# A nanobody against a Polynucleobacter VOC domain-containing protein

The surface this nanobody covers on its target, a VOC domain-containing protein from Polynucleobacter, runs from the end of a helix through a short loop into a strand, and spreads onto nearby strands and loops. It mixes hydrophobic and charged side chains with exposed backbone.

Target sequence: MTKIQTHLPPEAIQLSHMGIFVNNIAVMSNYYQEVLDFRITDKGQLADVQLVFLSRNPLEHHQIVMATGRPATIDFCVVNQISFRVPNLEYLRLFQARAMSHPDTKDCVSICHGNALSIYLRDPENNRVEIFIDTPWYCEQPVREPIDLNLPDDEVMAKALASAQSRPGFCSREDWLKKMNQLMGL

Starting nanobody: QVQLVESGGGLVQAGGSLRLSCAASRRLDDLSFMAWFRQAPGKEREFVAKIWMQPVVTTYGDSVKGRFTISRDKGKNTVYLQMDSLKPEDTAVYYCAAYESGDWGGPDYGRDYWGQGTQVTVSS

Modelled complex:
Amino acid sequence: MTKIQTHLPPEAIQLSHMGIFVNNIAVMSNYYQEVLDFRITDKGQLADVQLVFLSRNPLEHHQIVMATGRPATIDFCVVNQISFRVPNLEYLRLFQARAMSHPDTKDCVSICHGNALSIYLRDPENNRVEIFIDTPWYCEQPVREPIDLNLPDDEVMAKALASAQSRPGFCSREDWLKKMNQLMGL
Amino acid sequence: QVQLVESGGGLVQAGGSLRLSCAASRRLDDLSFMAWFRQAPGKEREFVAKIWMQPVVTTYGDSVKGRFTISRDKGKNTVYLQMDSLKPEDTAVYYCAAYESGDWGGPDYGRDYWGQGTQVTVSS
């Protein structure tokens, strides 16, 4: 028998959820409900640590678990960002408006990557959160260009196309996905 | 380093108006937002109003919506809080705050800056 199985199917393991420590679980859980429309699905306690479980997916007991006990001396985020995909530009604008209207949002910027359109925000405890859509294109990164998401759709998409075309490896997202299937042995 | 200097506080009768000013030592466009908070004796600090610099978006605390207006003058690097229909419950020290973003893509948080506060007293 060869010892090599070339690839497992992609669904053999999938990212399900993550846990974060928080200083103020009421403020943090409320923020994720009010800005990102999460629901609290359950609560718990481990000794003096309180837990709140949040999800937007009915098939997942939680996508995020918050636990009290974030050290007050931590001024650095080890996890660079938490990223959420939305279906289209209108939802991207919706979440931009929700974040910017919330008093506890610490930062909110809109960025074009050519292959994606994003907002980046800082939650009440300064964790970086990205909310994004894919564009119809691929380009080599990095591309980080400010963009006004509230321009007409065709103008926003024209800016994303121009950014992608200016980079090596420009192609349609469809062609890029063929390369990704190949990479994964599919 | 950002210095914030509040002015315009004072004593006013209920139903009256005041305008607070907060002058920043840096260009407003170098900041993410500026904001007003207030703190009455024995109470926790309360959010009052925020103005984002790009795009320009304003947000208000529930207790002041419809009565207070935040605005800016880029030429003077100053943010204003117009307070109308004042109530005794608005009595507090009002603090100006500003947030400067950290390096994008880096691990650093941004930085908060706070003014020294200005007293607003609303008599009945």

Residues are numbered sequentially along each chain, not by an antibody scheme. All structures and changes in binding described here are computed, with no laboratory measurement behind them. Each design mutates the incumbent, the best design so far.

## Arg111 to Tyr

The binder's Arg111, in CDR3, makes no lasting contact with the target. Mutation to Tyr is predicted to be neutral, and the starting design remains the incumbent. The tyrosine also finds no partner, which probably explains the indifference.

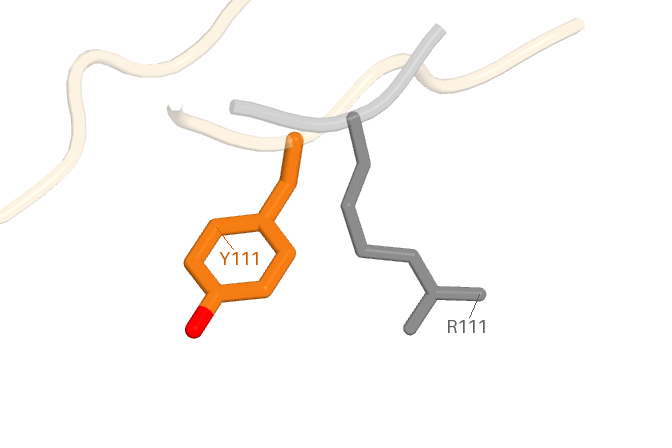
Arg111 to Tyr, with the old side chain gray and the new orange; target residues, blue in close-ups, are too distant to appear. Here and below, any dashes link polar atoms that lie close in one sampled model; the description keeps to bonds found in a majority of the models.

## Ser101 to Asn

Ser101 in CDR3 hydrogen-bonds to the target's strand residue Asp107. Asn is predicted to be tolerated without benefit and is not kept. It preserves the bond and rests against the same aspartate, apparently doing much the same job.

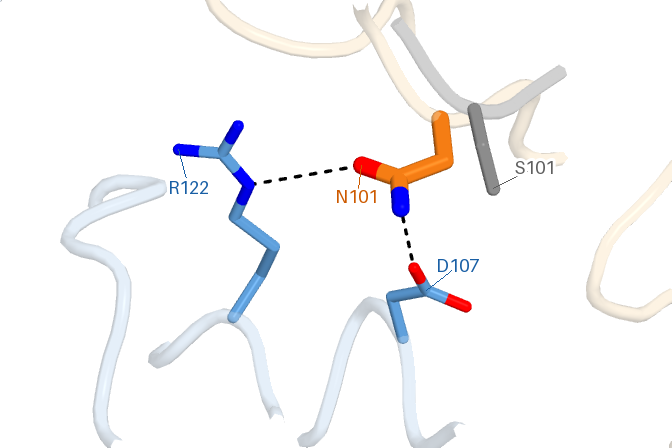
Ser101 to Asn, beside target Asp107 and Arg122.

## Ser101 to Lys and Trp104 to Pro

The same serine changes along with CDR3's Trp104, which lies against target Val109, Tyr120, Arg128 and Arg144. The pair is predicted to improve binding and becomes the incumbent. Neither new residue touches the target consistently, so the contacts do not explain the gain. Proline may favor a useful loop shape, but neither mutation is tested alone.

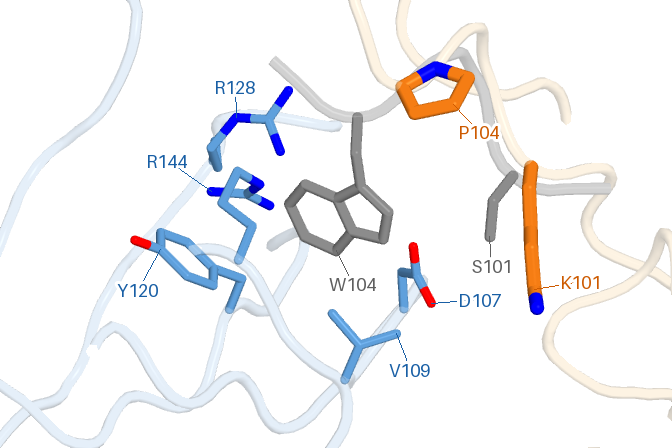
Trp104 to Pro and Ser101 to Lys, with target Asp107, Val109, Tyr120, Arg128 and Arg144.

## Trp52 to Ile and Pro107 to Trp

CDR2's Trp52 hydrogen-bonds to the backbone of target Met100 and covers that residue and Thr105 through Cys108. CDR3's Pro107 sits against target Phe76. Replacing both is predicted to be severely damaging, and the incumbent stands. The binder can no longer be placed reliably on the target. Losing the broad indole, crowding the proline's site, or both could be responsible.

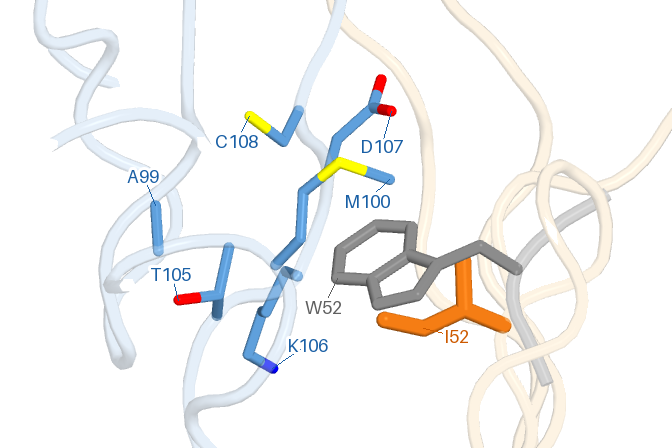
Trp52 to Ile, with target Ala99, Met100 and Thr105 through Cys108.

## Tyr109 to Leu

Tyr109 in CDR3 hydrogen-bonds to the target backbone at Ile74 and Phe76 and contacts target Asp75, Phe76, Cys77, Arg122 and Asn126. Leu is predicted to be harmless but no better, so Tyr stays. Leucine gives up the hydrogen bonds while keeping most of the packing, suggesting that those bonds add little.

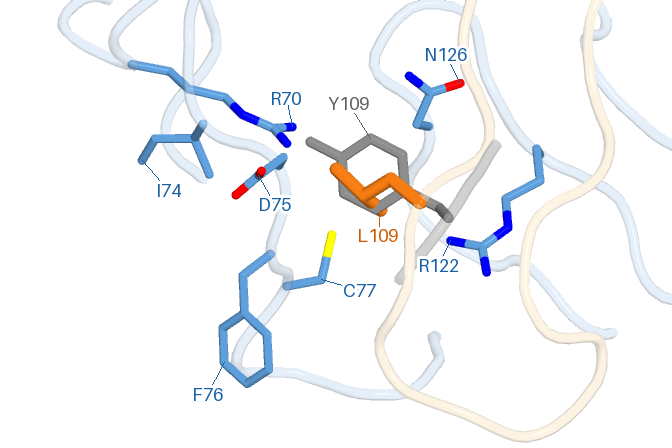
Tyr109 to Leu, with target Arg70, Ile74 through Cys77, Arg122 and Asn126.

## Trp52 to Phe and Tyr109 to Arg

This design alters the binder's tryptophan over target Met100 and its tyrosine beside target Phe76. It is expected to reduce affinity and is set aside. Phe52 covers less of the target and cannot donate the hydrogen bond. Arg109 bonds to the backbone of target Asp75 but brings positive charge near target Arg70 and Arg122. Either mutation could account for the loss.

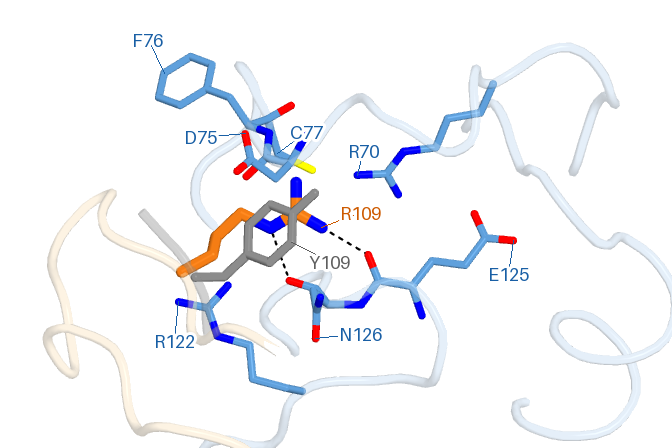
Tyr109 to Arg, among target residues including Arg70, Asp75, Phe76 and Arg122.

## Asp108 to Arg

CDR3's Asp108 only grazes target Arg122. Reversing its charge is predicted to be beneficial, and the mutation is carried forward. The arginine merely brushes target Asp75 and Arg122, but binder Thr59 and Pro107 gain hydrogen bonds to the backbone of target Ser101 and Cys77, respectively. The benefit may therefore be indirect, through a shift in how the binder sits.

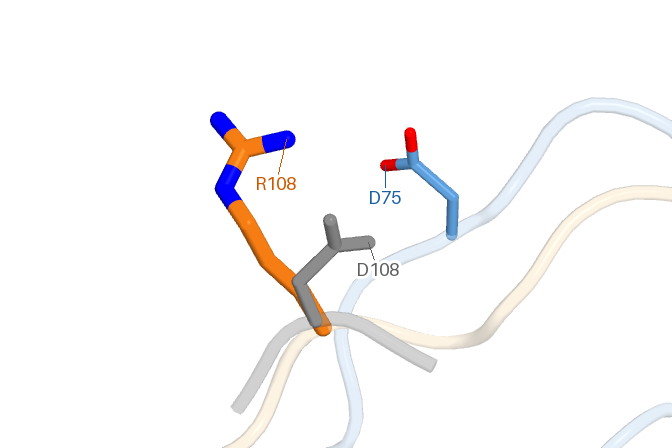
Asp108 to Arg, near target Asp75.

## Tyr99 to Val and Asp112 to Thr

Both CDR3 residues press against target Lys106. Asp112 forms a salt bridge with it, while Tyr99 also hydrogen-bonds to target Asn126. The double mutation is predicted to impair binding, leaving the incumbent in place. Val99 hardly reaches the lysine and Thr112 has no stable partner, so the cost plausibly comes from loosening the hold on that side chain.

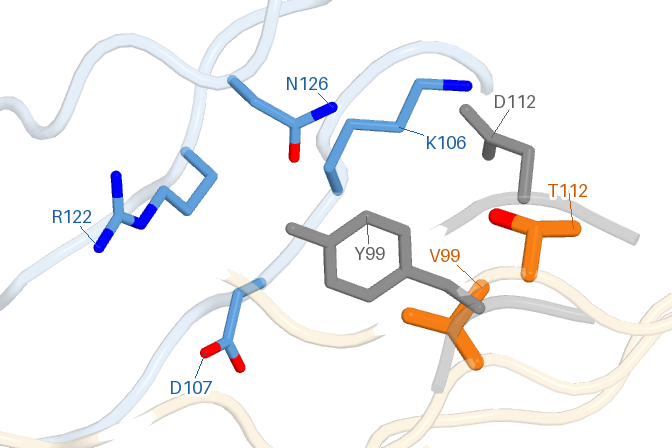
Tyr99 to Val and Asp112 to Thr, with target Lys106, Asp107, Arg122 and Asn126.

## Pro104 to Val and Asp112 to Asn

The binder's Pro104 skims target Arg144, and its Asp112 pairs with target Lys106. These mutations are predicted to be strongly deleterious and are dropped. Val104 remains peripheral, while Asn112 replaces the salt bridge with a hydrogen bond. Loss of the charge or of proline's rigidity may matter, though the contacts do not explain so large an effect.

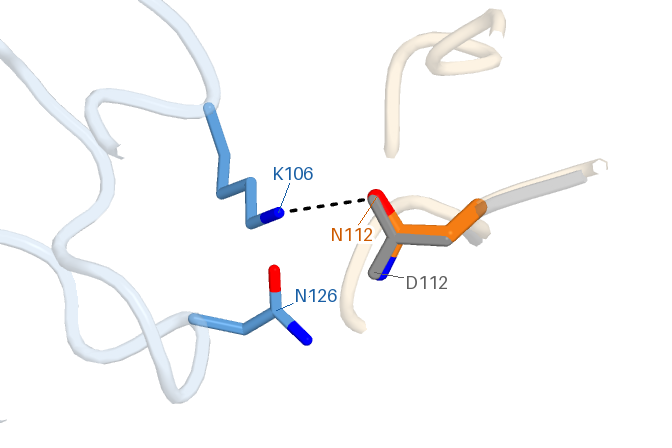
Asp112 to Asn, with target Lys106 and Asn126.

## Thr59 to Ile and Tyr109 to Pro

CDR2's Thr59 touches target Ser101 and bonds to its backbone. In the incumbent, Tyr109 lies along target Ile74 through Cys77 and Asn126, bonding to Arg70 and the Asp75 backbone. Together the mutations are expected to enhance affinity, giving a new incumbent. Ile59 still meets target Ser101, and Pro109 meets target Asp75 and Asn126, all without those hydrogen bonds. Nonpolar packing at the helix end or a stiffer CDR3 might help, but the two cannot be separated.

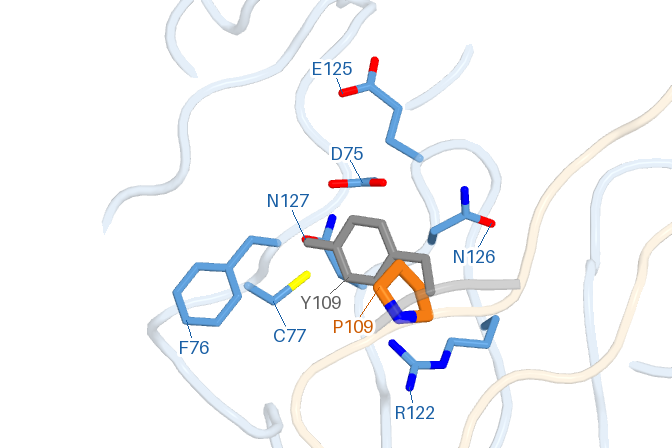
Tyr109 to Pro, with target residues including Asp75, Phe76, Cys77 and Asn126.

## Phe33 to Gly

Phe33 in CDR1 lies against target Lys106. Removing its side chain is predicted to be very harmful, so Phe is retained. Glycine makes no persistent contact, and binder Tyr99 also loses its hold on target Asn126. The ring probably both shelters the lysine's hydrocarbon stem and helps position the tyrosine.

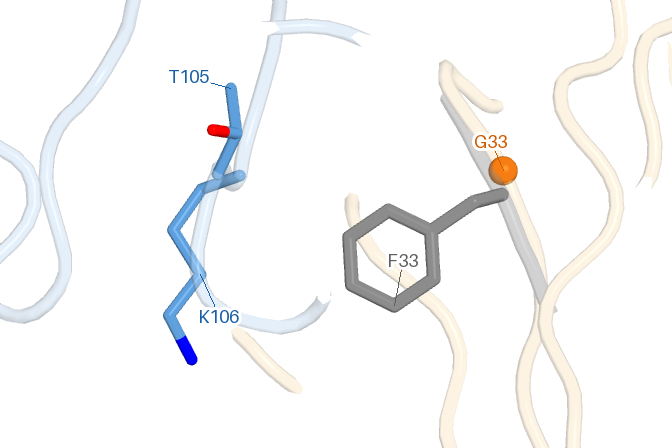
Phe33 to Gly, with target Thr105 and Lys106.

## Tyr99 to Thr and Gly105 to Asp

The binder's Tyr99 spans target Lys106 and Asn126, while Gly105, also in CDR3, lightly touches target Asn80, Arg128 and Arg144. This combination is expected to reduce affinity sharply, and the incumbent holds. Asp105 gains a salt bridge to target Arg144, but Thr99 scarcely reaches the lysine and loses the asparagine. As with valine, a short side chain seems a poor substitute for tyrosine, although losing glycine's flexibility may also contribute.

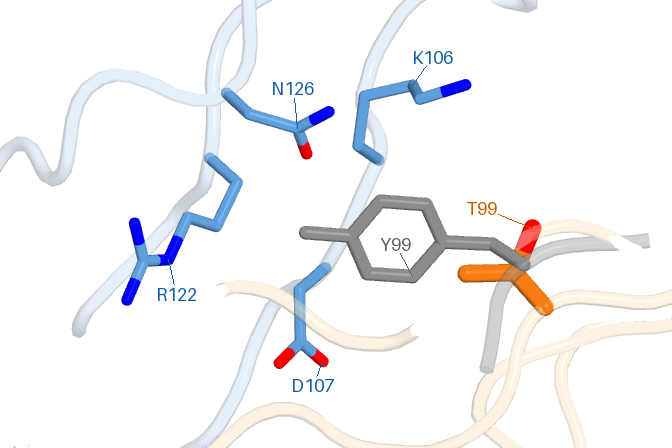
Tyr99 to Thr, with target Lys106, Asp107, Arg122 and Asn126.

## Pro109 to Asp

The binder's Pro109 rests on target Asp75 and Asn126. Asp here is predicted to be deleterious and is not adopted. It forms salt bridges with target Arg122 and Arg128, yet binder Gly106 loses its backbone bond to that same Arg128, and binder Pro107 leaves target Phe76. The new charge pairs seem to come at the expense of the surrounding loop's fit.

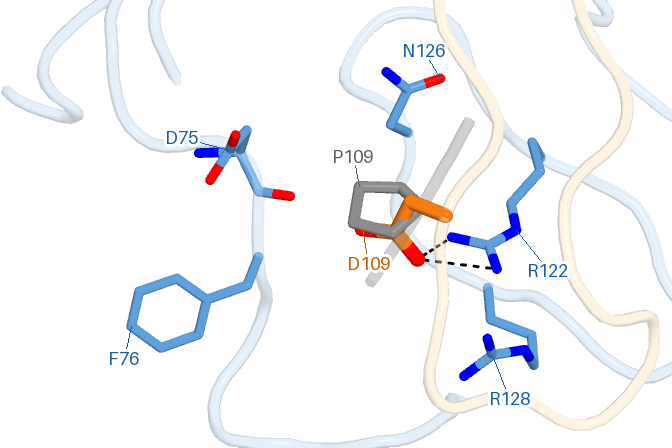
Pro109 to Asp, with target Asp75, Phe76, Arg122, Asn126 and Arg128.

## Phe33 to Ala and Pro104 to Tyr

The binder's Phe33 flanks target Lys106, and its Pro104 just reaches target Arg128 and Arg144. Changing both is predicted to impair binding, and neither mutation is kept. Tyr104 meets target Val109 and bonds through its backbone to Arg144. Ala33, however, loses the lysine, and binder Tyr99 again loses its bond to target Asn126. The parallel with glycine points to the missing ring as a likely cause.

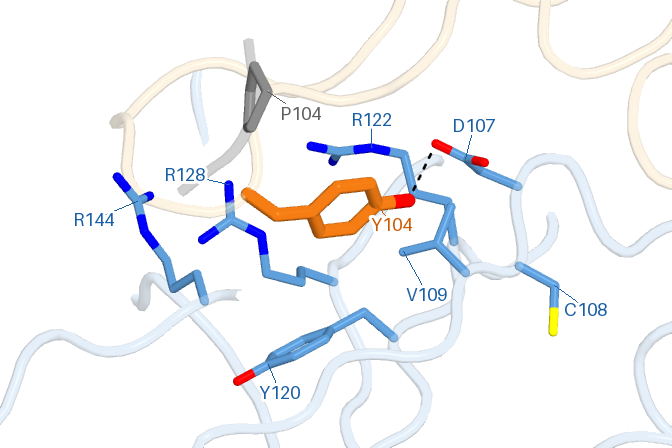
Pro104 to Tyr, with target residues including Val109, Tyr120, Arg128 and Arg144.

## Lys50 to Thr

Lys50 in CDR2 hydrogen-bonds to the target's loop backbone at His102, Pro103 and Thr105. Thr is predicted to be highly damaging, so Lys stays. Threonine makes no sustained contact, and contacts along CDR3 rearrange. It is probably too short to replace an ammonium group reaching in among backbone carbonyls.

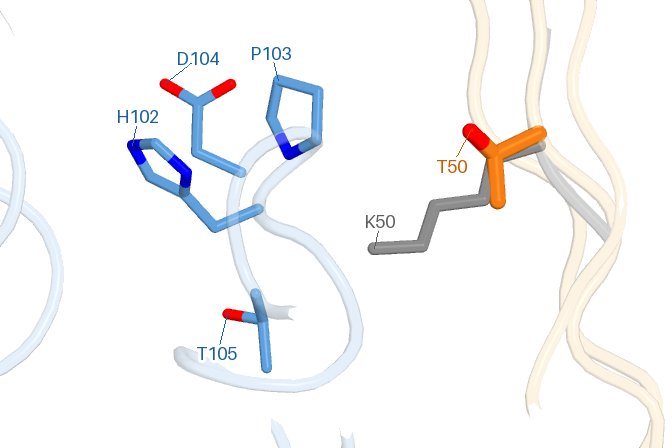
Lys50 to Thr, with target His102, Pro103, Asp104 and Thr105.

## The resulting nanobody

The best design overall carries Thr59 to Ile, Ser101 to Lys, Trp104 to Pro, Asp108 to Arg and Tyr109 to Pro. Together these are predicted to improve binding greatly over the start, with a confidently modelled interface.

Final sequence: QVQLVESGGGLVQAGGSLRLSCAASRRLDDLSFMAWFRQAPGKEREFVAKIWMQPVVTIYGDSVKGRFTISRDKGKNTVYLQMDSLKPEDTAVYYCAAYEKGDPGGPRPGRDYWGQGTQVTVSS

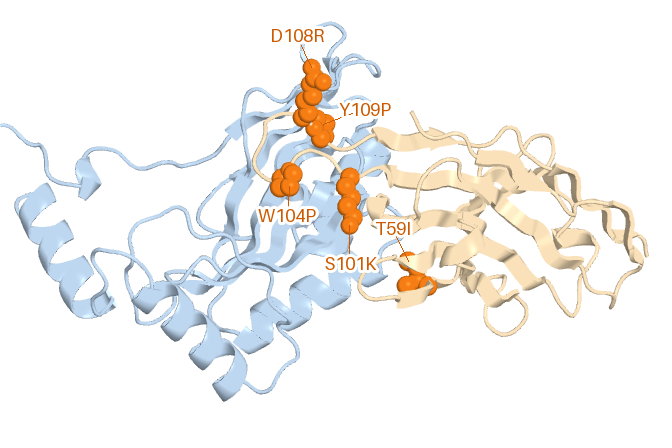
The final complex, with the target pale blue, the binder pale orange and the mutated side chains as orange spheres.

## What this target wants from a binder

The predictions favor a binder that surrounds target Lys106 with aromatic rings at positions 33 and 99 and a carboxylate at 112. They also favor a long, positive hydrogen-bond donor at 50 for the target's loop backbone, and a broad indole at 52 over target Met100. Single mutations support Phe33 and Lys50, whereas the case for Trp52, Tyr99 and Asp112 rests on paired ones.

Around this core, binder Ser32 bonds to target Asp107, Ile59 meets the helix end, and Gly106 and Pro107 engage target Arg128 and Phe76. The favored CDR3 has Pro at 104, Arg at 108 and an uncharged residue at 109. The predictions argue against shrinking the core side chains, and against trading existing contacts for new salt bridges at the edge of the interface.